Biochemist: The target is a protein involved in cell division, from Eubacteriales: MIKQNLFQEADTYRDRLKTARAIPADERASLDRYFRIGLSYSSNALEGNALTLEETKLLLVKGTVSGEKPLKAYLEVVGHANAYDYMLSCARDPQAAPTEDMIKKLHFLFYQKIDLDSAGVYRDMPVYIPGTEYIPPLSEDVPHLMSHFIDQIQSSAATLHPIERAAMALKRLLDIHPFTDGNGRTGRLLMNYLLIRDGYSAVSISPDRKEAYVKALIEAQTRKNPDPFIELIAQCVLDTEKDYCRLLKLED

The starting nanobody, numbered sequentially like the target, is: QVQLQESGGGLVQAGGSLRLSCTYSGQSFSERVMGWFRQAPGKERETVATISIRGDYMQYADAVKGRFTISRDNAKDTVYLEMNSLKPEDTAVYYCASLSVSWFEPLKRNWGQGTQVTVSS

Structural biologist: All structures and binding changes here are computed predictions, not observations.

Biochemist: The first round puts glutamine in place of binder Ile53, which packs against target His148, and valine in place of Tyr57, which touches target Pro143 and His144. Does predicted binding drop?

Structural biologist: No, it holds steady. Gln53 adds a hydrogen bond to His148, while Val57 loses Pro143. The starting design remains the template.

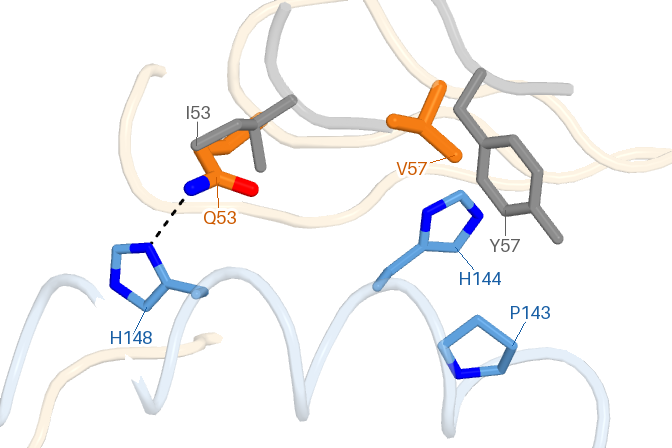
Glutamine in place of Ile53 and valine in place of Tyr57 (old gray, new orange), with target Pro143, His144 and His148 (blue). Throughout, dashed lines are the polar contacts of just the one model drawn; the description keeps to bonds found in a majority of the models.

Biochemist: Take aspartate in place of Tyr57, and histidine in place of Ser102, whose backbone hydrogen-bonds to target Arg172. Do they raise predicted binding?

Structural biologist: They do, and both enter the template. Asp57 touches only target His144, His102 keeps the backbone bond, and binder Val101 gains one to Arg172. That may help, though neither replacement can be credited alone.

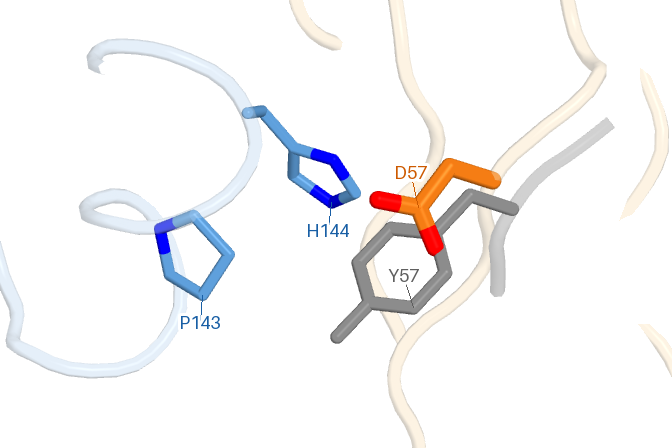
Aspartate in place of Tyr57, with target Pro143 and His144.

Biochemist: Next come tryptophan in place of Phe104, which contacts target Leu160, Met168 and Pro226, and asparagine in place of Arg109, which salt-bridges target Asp141. Is the modelled effect positive, negative or null?

Structural biologist: Strongly negative. Trp104 loses Leu160, and neutral Asn109 cannot form the salt bridge. Either loss could be responsible.

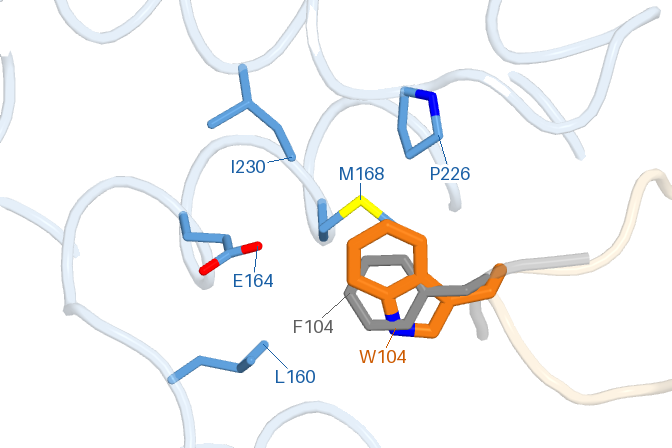
Tryptophan in place of Phe104, with target Leu160, Met168 and Pro226.

Biochemist: Suppose isoleucine in place of Val33, which touches target His144, and valine in place of Ile53, against target His148. Is a poorer binder expected?

Structural biologist: No, a better one, and both are kept. Ile33 also reaches target Leu145, while Val53 only grazes His148. The added hydrophobic packing may explain the pair's gain.

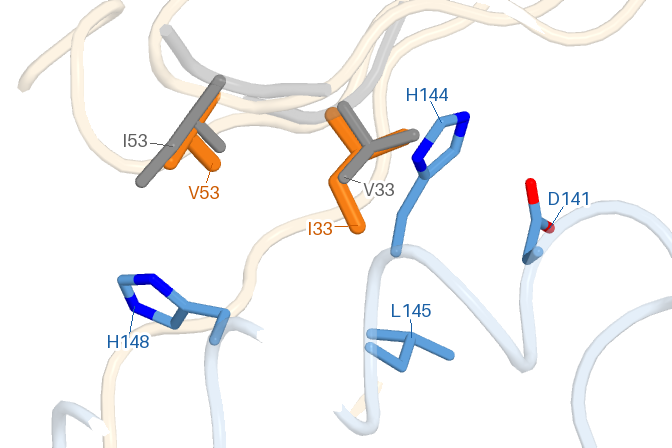
Isoleucine in place of Val33 and valine in place of Ile53, with target His144, Leu145 and His148.

Biochemist: Is predicted binding worse or better with threonine in place of Gln59, which now rests against target His144?

Structural biologist: Neither, so the template stays. The shorter threonine hardly reaches His144, suggesting this contact contributes little.

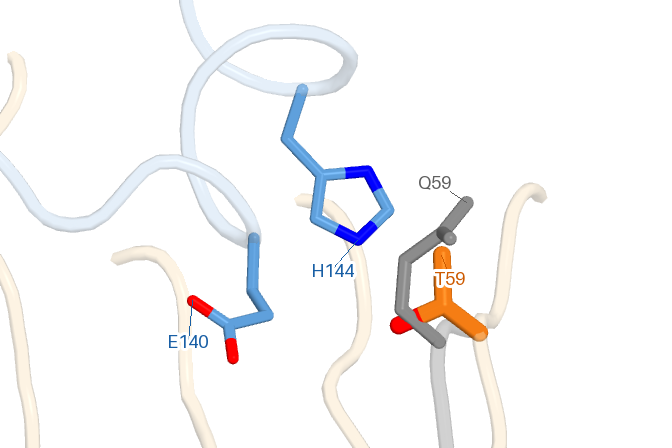
Threonine in place of Gln59, with target Glu140 and His144.

Biochemist: Which way does computed binding move with asparagine in place of Ser100, which has no persistent target contact?

Structural biologist: Upward, and it joins the template. Asn100 makes no lasting contact either. Binder Phe104 gains target Glu164 but loses Pro226, and other packing slips, so the contacts don't explain the gain.

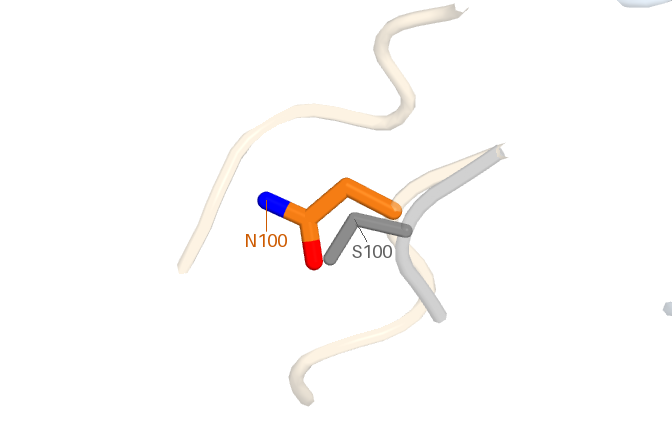
Asparagine in place of Ser100, with no target residue near enough to draw.

Biochemist: Consider leucine in place of Ile51, which grazes target His144, and phenylalanine in place of Leu107, nestled among target Pro137, Leu145, Arg172, Asp175 and Ile176. Does predicted binding drop?

Structural biologist: Yes, it drops. Both keep their neighbours, but binder Val101 loses its backbone bond to Arg172. The bulkier ring may displace the CDR3 loop, though Leu51 could contribute.

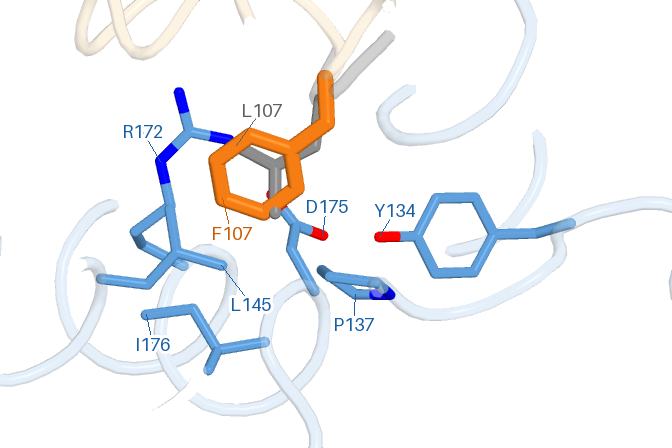
Phenylalanine in place of Leu107, with target Pro137, Leu145, Arg172 and Ile176.

Biochemist: Does isoleucine in place of Phe104, which lies against target Leu160, Glu164 and Met168, raise modelled binding?

Structural biologist: It doesn't; it lowers it. Ile104 leaves that patch for target Lys224. A short, branched side chain probably cannot cover the surface as the flat ring does.

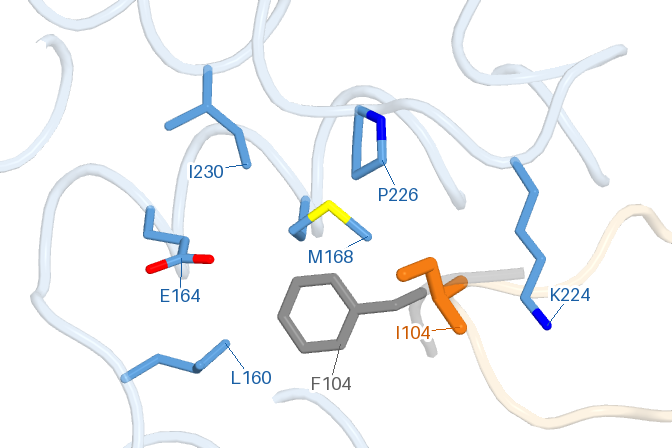
Isoleucine in place of Phe104, with target Leu160, Glu164, Met168 and Lys224.

Biochemist: Now take leucine in place of Ile33, touching target His144 and Leu145, and glutamate in place of Leu99, touching target Asp141 and Leu145. Is the predicted effect positive, negative or null?

Structural biologist: Strongly negative. Leu33 keeps the same partners, while Glu99 loses the packing and brings negative charge beside Asp141. Repulsion and lost hydrophobic contact are likely causes, though Glu99 isn't tested alone.

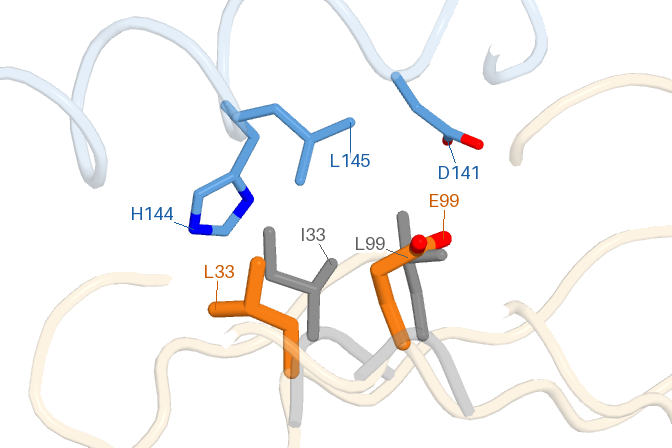
Leucine in place of Ile33 and glutamate in place of Leu99, with target Asp141, His144 and Leu145.

Biochemist: Suppose arginine in place of Asp57, which contacts target His144, and threonine in place of Met58, which just brushes it. Is a poorer binder predicted?

Structural biologist: No, about as good, and neither is kept. Arg57 hydrogen-bonds to target Ser147, and Thr58 stays peripheral. Position 57 seems to tolerate either charge.

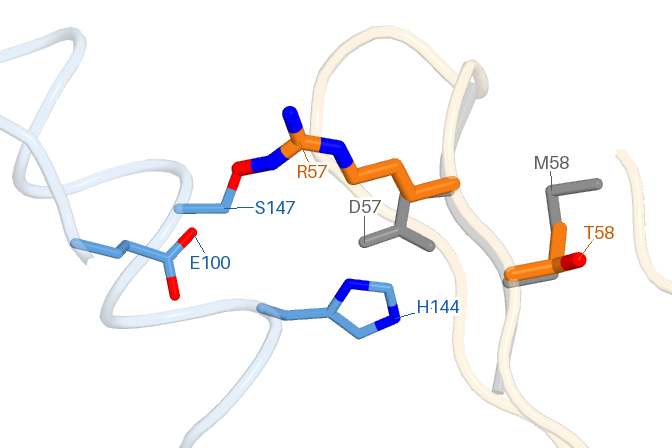
Arginine in place of Asp57 and threonine in place of Met58, with target His144 and Ser147.

Biochemist: Is computed binding worse or better with histidine in place of Ile51, skimming target His144, and asparagine in place of Arg109, paired with target Asp141?

Structural biologist: Far worse. His51 still skims His144, while Asn109 has no stable partner. Both rounds containing Asn109 fall sharply, which implicates the lost salt bridge without isolating it.

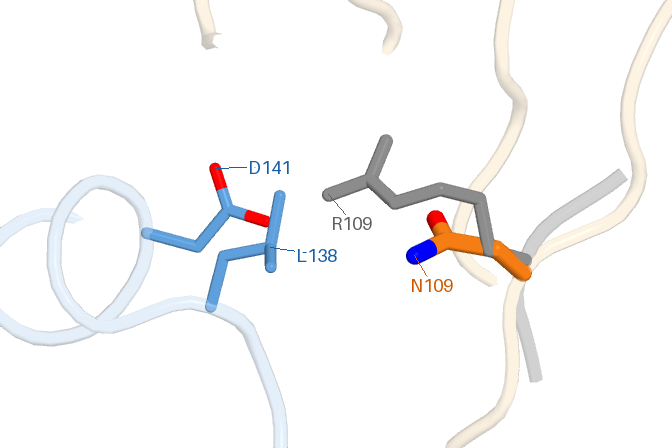
Asparagine in place of Arg109, with target Leu138 and Asp141.

Biochemist: Take alanine in place of Ser52 and leucine in place of Arg54, which in the template only graze target His144 and Asp151, respectively. Where does predicted binding move?

Structural biologist: Nowhere, and the template stands. Ala52 still grazes His144 and Leu54 loses touch, so there is apparently little here to lose.

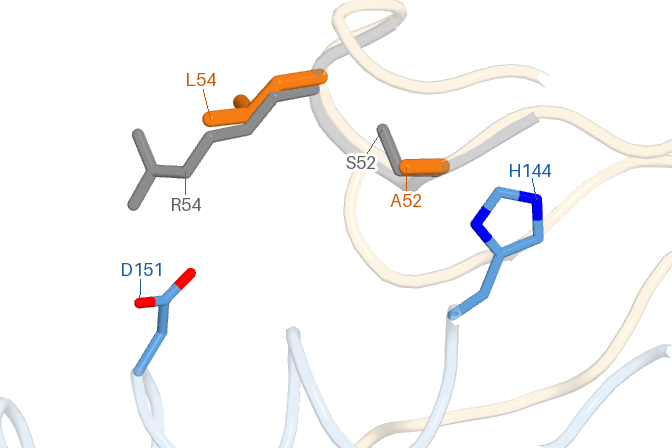
Alanine in place of Ser52 and leucine in place of Arg54, with target His144 and Asp151.

Biochemist: Judge arginine in place of Asp57, against target His144, with tyrosine in place of Arg109, the partner of target Asp141. Does modelled binding drop?

Structural biologist: Yes, it drops. Arg57 again bonds to target Ser147. Tyr109 packs against target Pro137, Leu138 and Asp141, hydrogen-bonding to Asp141 and the Leu138 backbone. Since Arg57 appears harmless in its earlier pairing, these contacts probably cannot make up for the charge pair.

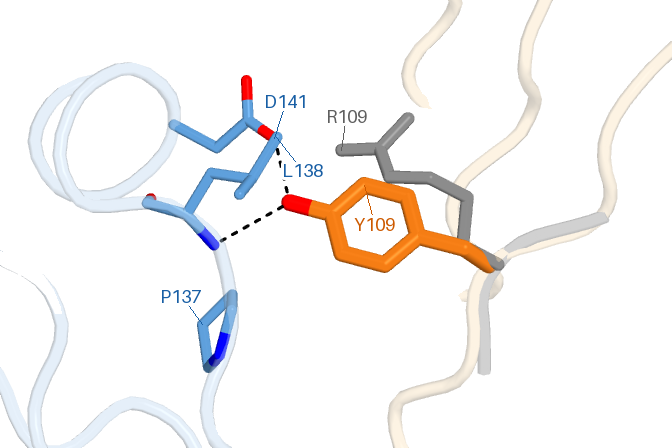
Tyrosine in place of Arg109, with target Pro137, Leu138 and Asp141.

Biochemist: Binder Val101 touches target His148 and makes backbone hydrogen bonds to Gln152 and Arg172. Does threonine in its place raise predicted binding?

Structural biologist: It doesn't; the prediction is flat, so valine stays. Similarly shaped Thr101 keeps those contacts and hydrogen-bonds to His148, perhaps only repaying the cost of removing water from its hydroxyl.

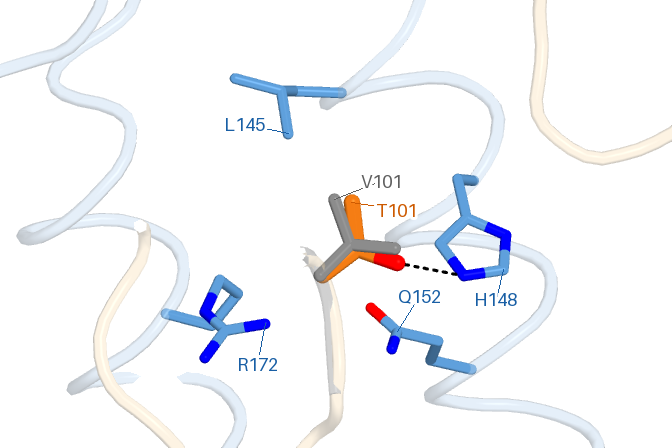
Threonine in place of Val101, with target His148, Gln152 and Arg172.

Biochemist: Next are lysine in place of Phe104, on target Leu160, Glu164 and Met168, and glutamate in place of Leu107, in the target pocket around Leu145 and Ile176. Is the computed effect positive, negative or null?

Structural biologist: Strongly negative. Lys104 keeps only Met168. Glu107 gains a salt bridge to target Arg172 and a hydrogen bond to Tyr134, but loses Asp175 and Ile176. Burying charge at either largely hydrophobic site is probably costly.

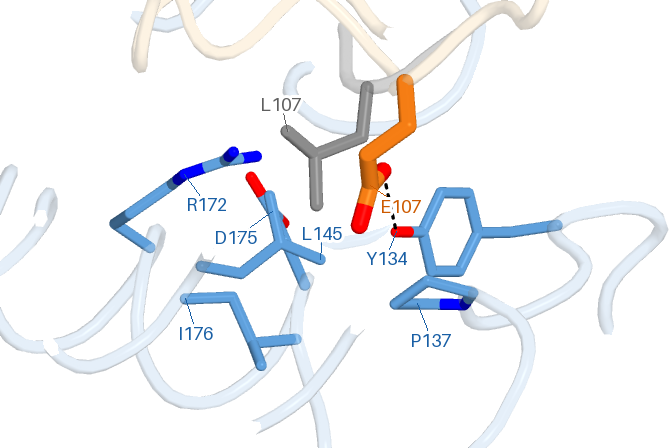
Glutamate in place of Leu107, with target Tyr134, Leu145, Arg172 and Ile176.

Biochemist: Is predicted binding worse or better with valine in place of Ile51, which scarcely meets target His144?

Structural biologist: Neither, and isoleucine stays. Val51 is just as marginal, so trimming it probably leaves the interface undisturbed.

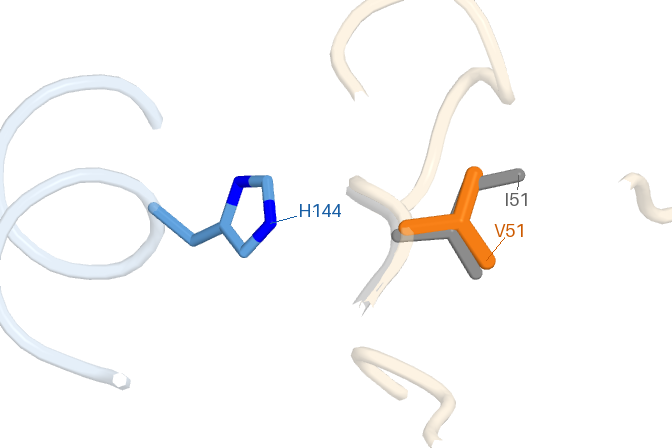
Valine in place of Ile51, with target His144.

Biochemist: Take leucine in place of Ser52 and asparagine in place of Met58, both originally just brushing target His144. Which way does modelled binding move?

Structural biologist: Downward. Leu52 packs against target His144 and His148, Asn58 loses contact, and binder Val53 loses the packing it now has on His148. Leucine may crowd its neighbour where alanine doesn't, though Asn58 could share the blame.

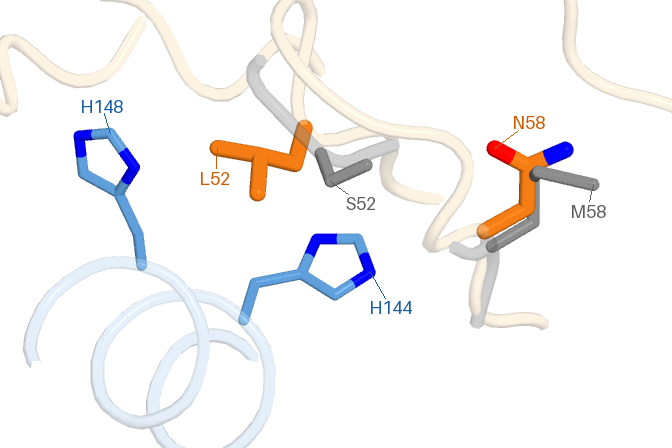
Leucine in place of Ser52 and asparagine in place of Met58, with target His144 and His148.

Biochemist: Which design is best overall?

Structural biologist: The template carrying Ile33, Val53, Asp57, Asn100 and His102, predicted to bind far better than the start, with a confidently modelled interface: QVQLQESGGGLVQAGGSLRLSCTYSGQSFSERIMGWFRQAPGKERETVATISVRGDDMQYADAVKGRFTISRDNAKDTVYLEMNSLKPEDTAVYYCASLNVHWFEPLKRNWGQGTQVTVSS

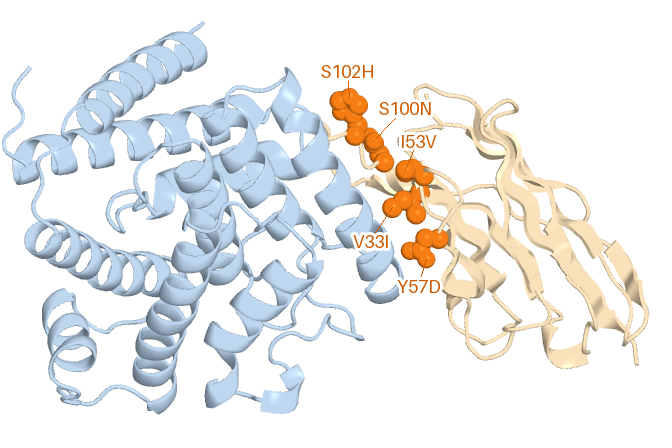
The final complex, target pale blue and binder pale orange, with side chains that differ from the start as orange spheres.

Biochemist: What does this target want from a binder?

Structural biologist: The predictions favor a largely hydrophobic CDR3: Leu99 against target Leu145, Phe104 over target Leu160 and Met168, and Leu107 among target Pro137, Leu145 and Ile176. They also favor positively charged Arg109 opposite target Asp141, and loop backbone hydrogen bonds to target Arg172. Binder Trp103 packs extensively around target Phe149 and Met168, though no round tests it.

Outside that loop, Ile33 with Val53 suits target His144, Leu145 and His148, while binder positions 54, 57 and 59 look tolerant. The predictions argue against an acid at 99, charges at 104 and 107, swapping out Phe104 or losing the charge at 109, and less certainly against extra bulk at 52 or 107.